# Fitting a minibinder to a helical face of a rubrerythrin domain

The surface this binder covers is built from helices, with a strip of isoleucine, valine and tyrosine side chains bordered by charged residues. It belongs to a rubrerythrin diiron-binding domain-containing protein from unclassified Anaerolineae.

Target sequence: MAHHRGLTALEVLGVAIKSEIEAAALYARMADQVGNASLVAKLNFLRQEEEKHRAILEDVYARQFPDVELQLPAKSLVPVVDATALEGLTIPELFQLAMKAEQISADFYAQEADRSRDEIGRTVLRYLSNVEHSHYKMLETEFELGARFPDYYNVDEFHLGDEMVHVGP

Starting minibinder, 83 residues: ESLLDFDLDDDDIDEFDLIIALIRIATNPPKVVKEGITPEDVQKLFDAIVKAIEENGAGDPDFIDTLDELVKDLKKKIKRLQQ

Computed backbone of the complex, before any changes:
Amino acid sequence: MAHHRGLTALEVLGVAIKSEIEAAALYARMADQVGNASLVAKLNFLRQEEEKHRAILEDVYARQFPDVELQLPAKSLVPVVDATALEGLTIPELFQLAMKAEQISADFYAQEADRSRDEIGRTVLRYLSNVEHSHYKMLETEFELGARFPDYYNVDEFHLGDEMVHVGP
Amino acid sequence: ESLLDFDLDDDDIDEFDLIIALIRIATNPPKVVKEGITPEDVQKLFDAIVKAIEENGAGDPDFIDTLDELVKDLKKKIKRLQQ
């Protein structure tokens, strides 16, 4: 029953890097589905954040395992981001999926930071866990706006009562 | 290119950029030596990160402790490399 409950340091980084690649792809798909320019900008910001996470994890990998070619695992950390599972999802369902993915990633990073013997790796994982939690909160806010205001995902400029929500960059 | 390419006294620096700079310094000791980055520079970077975290609400004490350990060890490593 080897490694049933634990991953090696090499495996953790492979899973993490794959997860960041899949998260960026999910945000790109979400940005293509919505018409709200302000929301598109937020989703593209999240995509760029995940690309930055990928880059720093690849740097950590190269430092820890300089002679091992990076090979990503076949199985995803978040099964629901599989391309087949994304087919036919509505915009609210994509947001719920993204929120779940952020929660799973944040938990994974925190747990693997606790187990890490590498000080730099531990620091990166704990930081990324904190960032993924903030991404969850951002998505939760957008999901609740879409649930409360049916046209939210598709308007150029959203008004909440007498307040104006900024659109564009 | 440069590991530390911004003014640490500038209040407009993004928390993420500060964290990334620290990680890059920690992962590239030869470049730290080449660029003349001192233990004092690392301490200033840490202080800026903590300030940014505290200004944004309740900080995560586990992250702050983890970061503090990294900074302490990094300062020792830089000092040894400068000898």

All structures and binding outcomes here come from computation, not from measurement.

The binder meets the target mainly through its helices 1 and 4. Each mutant is made from the best design so far, the incumbent, and compared with it. Mutations carry forward only when their mutant becomes the incumbent.

## 1. A26L

Q: A26, in binder helix 1, rests against target I120. What does a leucine do there?

A: Predicted affinity is lower, and the mutant has no reliable placement on the target. The space beside I120 may suit a methyl group better than a larger side chain.

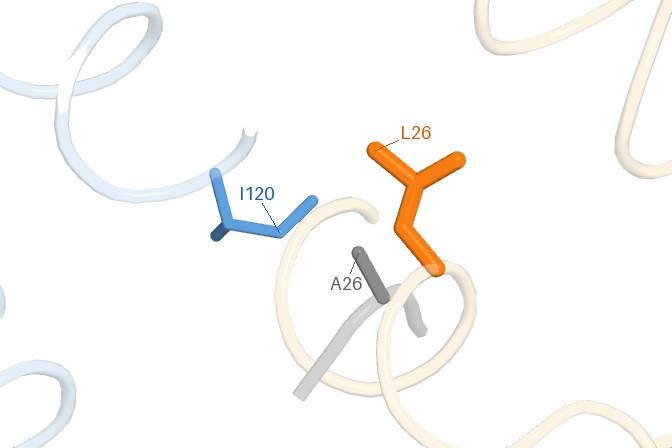
A26L beside target I120, with the old side chain gray, the new one orange and the target blue. Throughout, dashed lines are the polar contacts of just the one model drawn; the description keeps to bonds found in a majority of the models.

## 2. E69G and L70G

Q: In helix 4, binder E69 sits near the like-charged target E119, while L70 touches target E119 and T123 and makes a backbone hydrogen bond to E119. What if both become glycine?

A: The pair is computed to be strongly unfavorable, and no clear binding mode emerges. Glycine removes leucine's packing surface and tends to loosen helices, so either mutation could contribute.

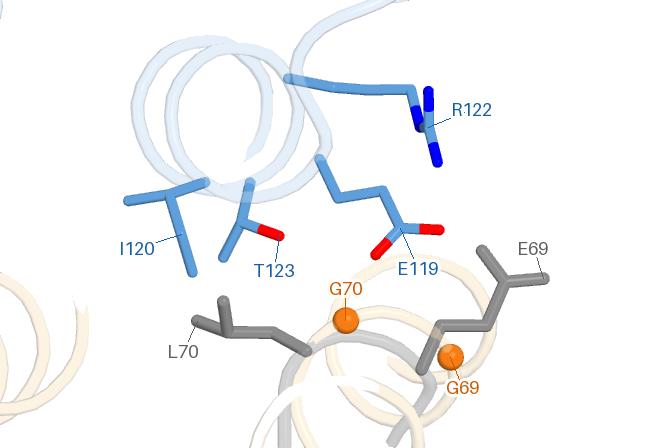
L70G and E69G with target E119, I120, R122 and T123.

## 3. A26I and F63Y

Q: Binder A26 touches target I120, and F63 in helix 4 lies against target R126 and Y127. How do isoleucine and tyrosine fare in their places?

A: This mutant is expected to be a much weaker binder, and its position on the target is uncertain. Crowding at 26 would agree with A26L, but the added hydroxyl at 63 may also matter.

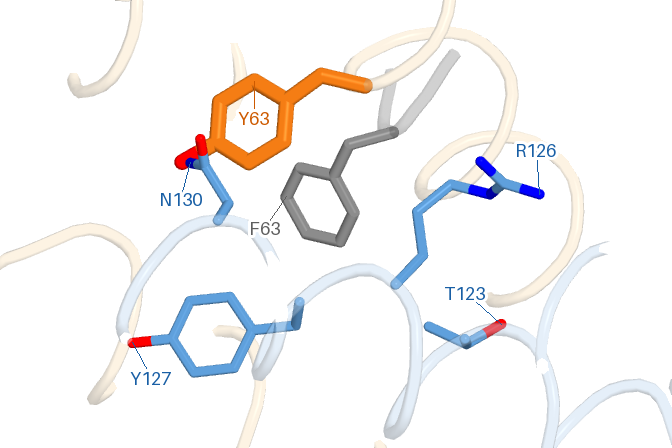
F63Y laid onto the earlier design's pose, with target T123, R126, Y127 and N130.

## 4. I19K

Q: Binder I19, in helix 1, leans on target Y127. What happens with lysine?

A: The mutation is predicted to impair binding, leaving no well-defined complex. A charged, flexible chain is probably a poorer partner for the tyrosine ring than isoleucine.

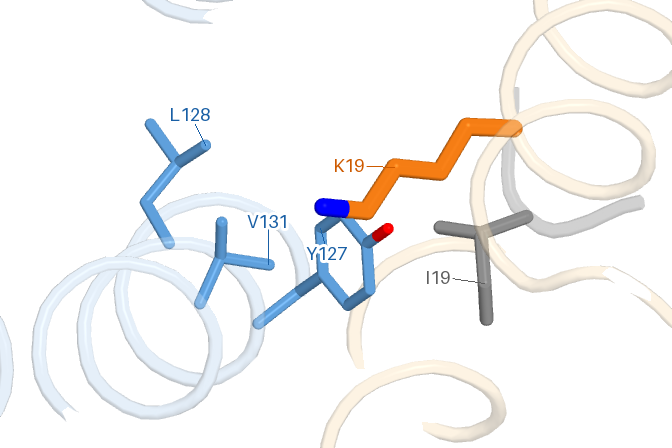
I19K overlaid on the earlier pose, with target Y127, L128 and V131.

## 5. D60L and L70K

Q: Binder loop residue D60 only grazes target N130, while L70 contacts target E119 and T123. What comes of making the first nonpolar and the second positive?

A: Predicted affinity is far lower, with no dependable bound arrangement. Lysine might seem a match for E119, but leucine's packing may be worth more. The effect of D60L cannot be separated out.

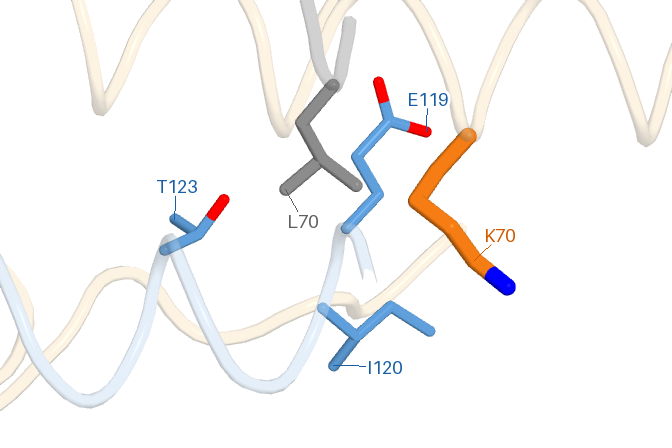
L70K overlaid on the earlier pose, with target E119, I120 and T123.

## 6. T27L

Q: Binder T27, in helix 1, touches target R63 and I120. What does leucine change?

A: The modelled interface improves greatly, and this mutant becomes the incumbent. L27 keeps those partners, reaches target D59 and V60, and makes a backbone hydrogen bond to target R63. Binder T66 also settles against target R126. The longer, nonpolar side chain seems to fill space that threonine leaves open.

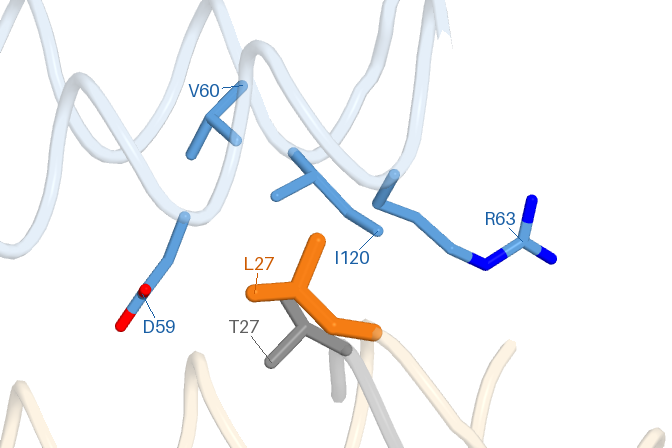
T27L among target D59, V60, R63 and I120.

## 7. E15R and D17G

Q: In helix 1, binder E15 brushes target Y127, and D17 has no consistent target partner. What if they become arginine and glycine?

A: Together they are predicted to impair binding severely, and the binder cannot be placed with confidence. The old contacts do not explain this, though glycine may destabilize the helix.

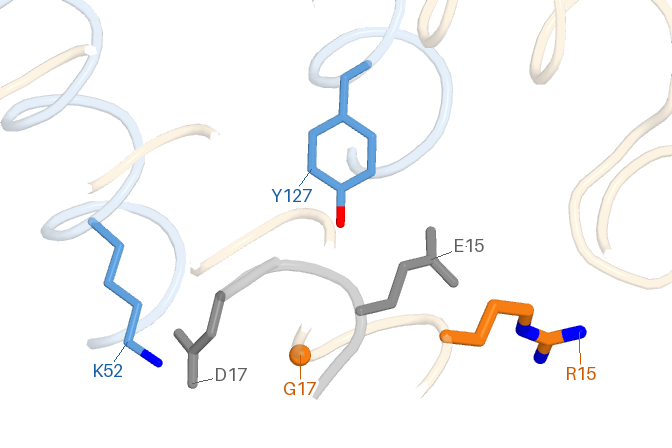
E15R and D17G overlaid on the earlier pose, with target K52 and Y127.

## 8. L27A

Q: Binder L27 now spans target D59, V60, R63 and I120. How does alanine compare?

A: It is computed to be highly unfavorable. A27 scarcely reaches I120, binder A26 loses its own contact with I120, and binder L70 loses its backbone hydrogen bond to target E119. With threonine and alanine both behind leucine, this site appears to reward nonpolar reach.

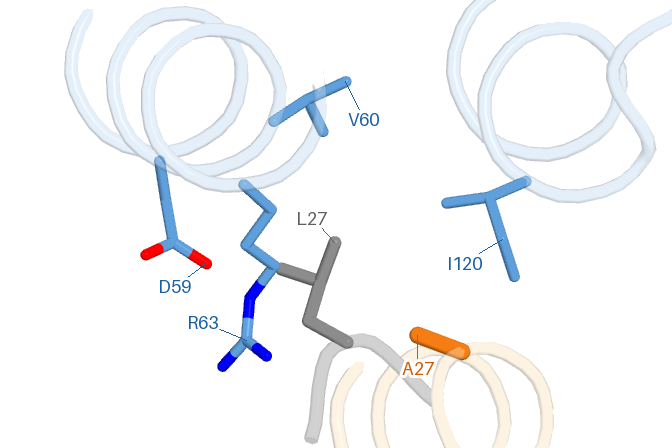
L27A with target D59, V60, R63 and I120.

## 9. F16N and I23T

Q: On helix 1, binder F16 contacts target K52, H53 and Y127, while I23 contacts target I56, T123 and V124. What do smaller, polar residues do here?

A: A much weaker binder is expected, with no settled orientation. Loss of hydrophobic packing is the likely cause, though each mutation's share is unknown.

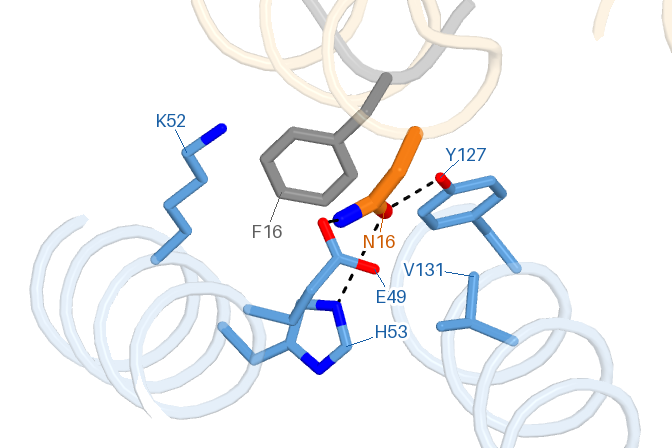
F16N with target E49, K52, H53, Y127 and V131.

## 10. E55K

Q: Binder E55 sits in helix 3 and makes no lasting contact with the target. What follows from reversing its charge?

A: Predicted affinity is much lower, and the bound geometry becomes uncertain. Interface contacts offer no explanation, so the effect may run through the binder's fold or overall charge.

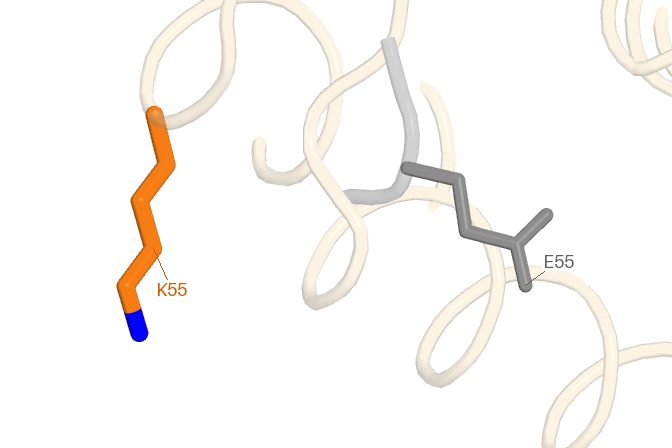
E55K overlaid on the earlier pose, with no target residue near enough to draw.

## 11. F63W and E69Q

Q: Binder F63 lies against target T123, R126 and Y127, and E69 is near target E119. What about a larger ring and a neutral amide?

A: The modelled interface deteriorates. W63 trades target T123 for N130, binder D60 loses its hydrogen bond and packing with N130, and Q69 hardly meets E119. Tryptophan may be displacing the loop, although E69Q could contribute too.

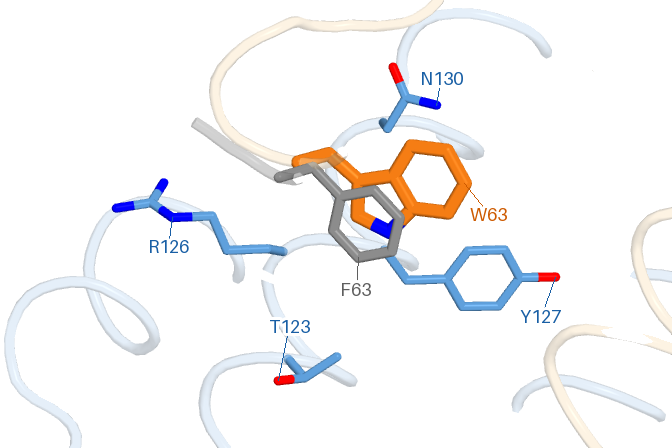
F63W with target T123, R126, Y127 and N130.

## 12. F63L and D73S

Q: Binder F63 still contacts target T123, R126 and Y127, and farther along helix 4, D73 presses against the like-charged target E119. How do leucine and serine perform?

A: Predicted affinity is higher, so both mutations join the incumbent. L63 touches target R126, Y127 and N130, and S73 hydrogen-bonds to E119. The hydrogen bonds from binder T66 to R126 and binder L70 to E119 disappear. Relief of charge repulsion is a plausible reason, as is a better fit at 63, but neither is tested alone.

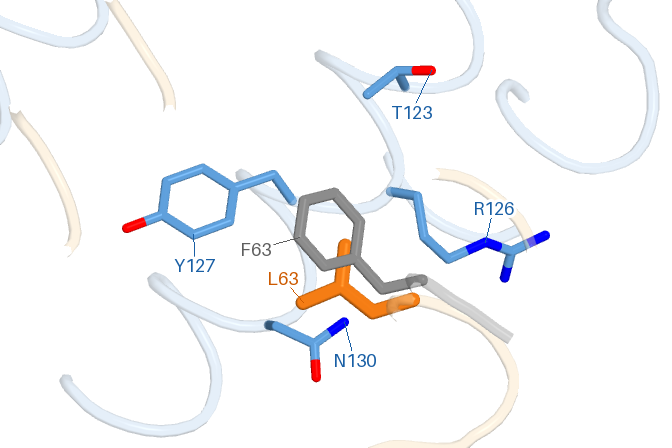
F63L with target T123, R126, Y127 and N130.

## 13. D60S and E69Q

Q: In this incumbent, binder D60 touches and hydrogen-bonds to target N130, and E69 forms a salt bridge with target R122. What if both acids become neutral and polar?

A: The change is computed to be very unfavorable, and no trustworthy complex results. Disrupting either polar interaction, or reducing negative charge near the target's arginines, could be responsible.

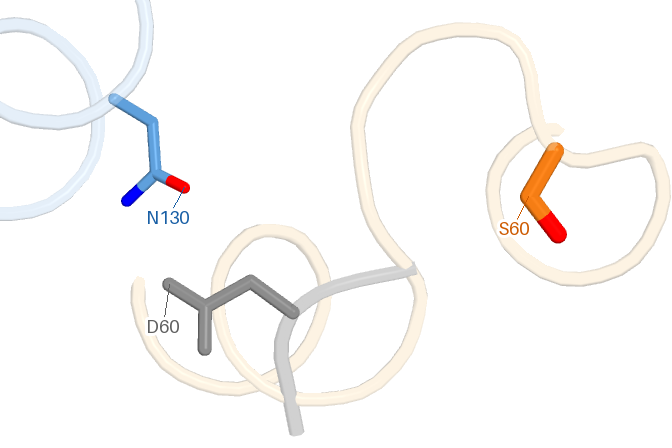
D60S overlaid on the earlier pose, with target N130.

## 14. I20E and T66D

Q: Binder I20, in helix 1, touches target I56, and T66, in helix 4, touches target R122, T123 and R126. What happens when both become acidic?

A: The pair is predicted to improve binding and is carried forward. E20 keeps the I56 contact and forms a salt bridge with target K52, while D66 forms salt bridges with R122 and R126. Binder F16 shifts from target K52 and H53 to N130, V131 and S134, and binder E15 loses a hydrogen bond to target Y127. Matching the positive border probably helps, though the credit belongs to the pair.

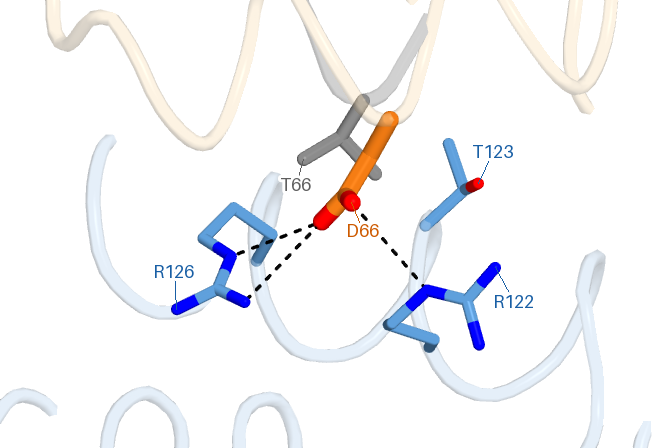
T66D with target R122, T123 and R126.

## 15. E69S

Q: Binder E69 pairs with target R122 but also lies near the negative target E119. What does serine do?

A: Predicted affinity is about unchanged, and the incumbent keeps E69. S69 hydrogen-bonds to E119, and that bond, with the relieved repulsion, may offset the lost salt bridge.

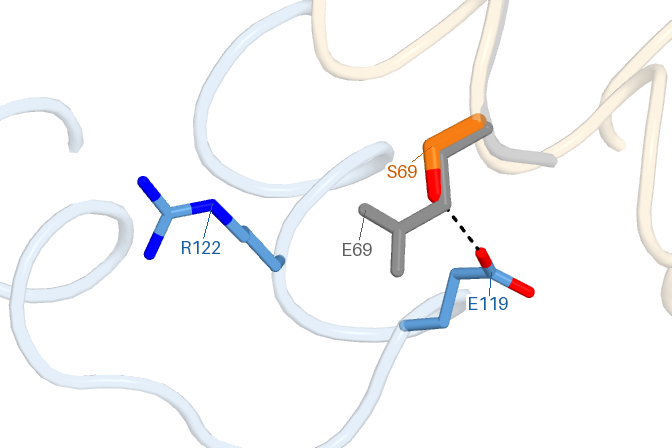
E69S with target E119 and R122.

## 16. I19T and A26L

Q: Binder I19 rests on target Y127, and A26 on target I120. How does the design fare with threonine and leucine there?

A: It is expected to be a weaker binder. T19 still meets Y127, but L26 only skims target R63 and I120. Binder I23 loses target V124 and binder L27 loses target D59, despite new contacts for binder F16, D66 and L70. Bulk at 26 may nudge helix 1 out of place, though I19T could share the blame.

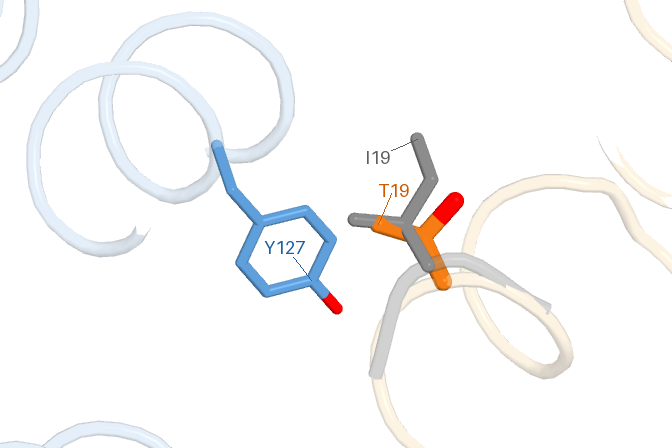
I19T beside target Y127.

## The final design

The best design is mutant 14, which carries I20E, T27L, F63L, T66D and D73S. Its predicted affinity is far higher than the starting design's, and its interface is modelled with confidence.

Final sequence: ESLLDFDLDDDDIDEFDLIEALIRIALNPPKVVKEGITPEDVQKLFDAIVKAIEENGAGDPDLIDDLDELVKSLKKKIKRLQQ

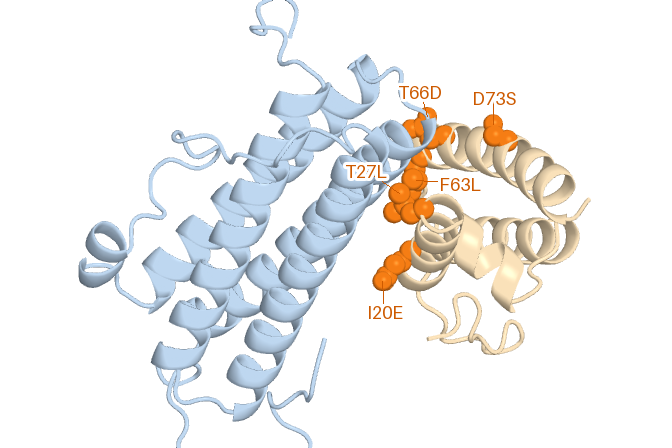
The final complex, with the target pale blue, the binder pale orange and side chains that differ from the start as orange spheres.

## What this target wants from a binder

The predictions favor a nonpolar center. Binder F16, I19, I23 and L63 gather around target Y127, while binder L67 and L70 cover target T123. The clearest single lesson is leucine at binder position 27, reaching target V60 and I120, with a small alanine beside it at 26.

Around that center, they favor complementary polar groups: acids at binder 20 and 66 for target K52, R122 and R126, aspartate at binder 60 for target N130, and serine at binder 73 for target E119. These preferences, like leucine at 63, come from paired mutations and are less certain individually. Binder position 69 accepts glutamate or serine about equally.

The predictions argue against bulk at binder 26, a short side chain at 27 and lysine at 19. Paired mutations also caution against larger aromatics at 63, polar residues at 16 and 23, replacing L70, and glycine in the contacting helices. Even positions away from the interface need care, since E55K alone is computed to be strongly unfavorable.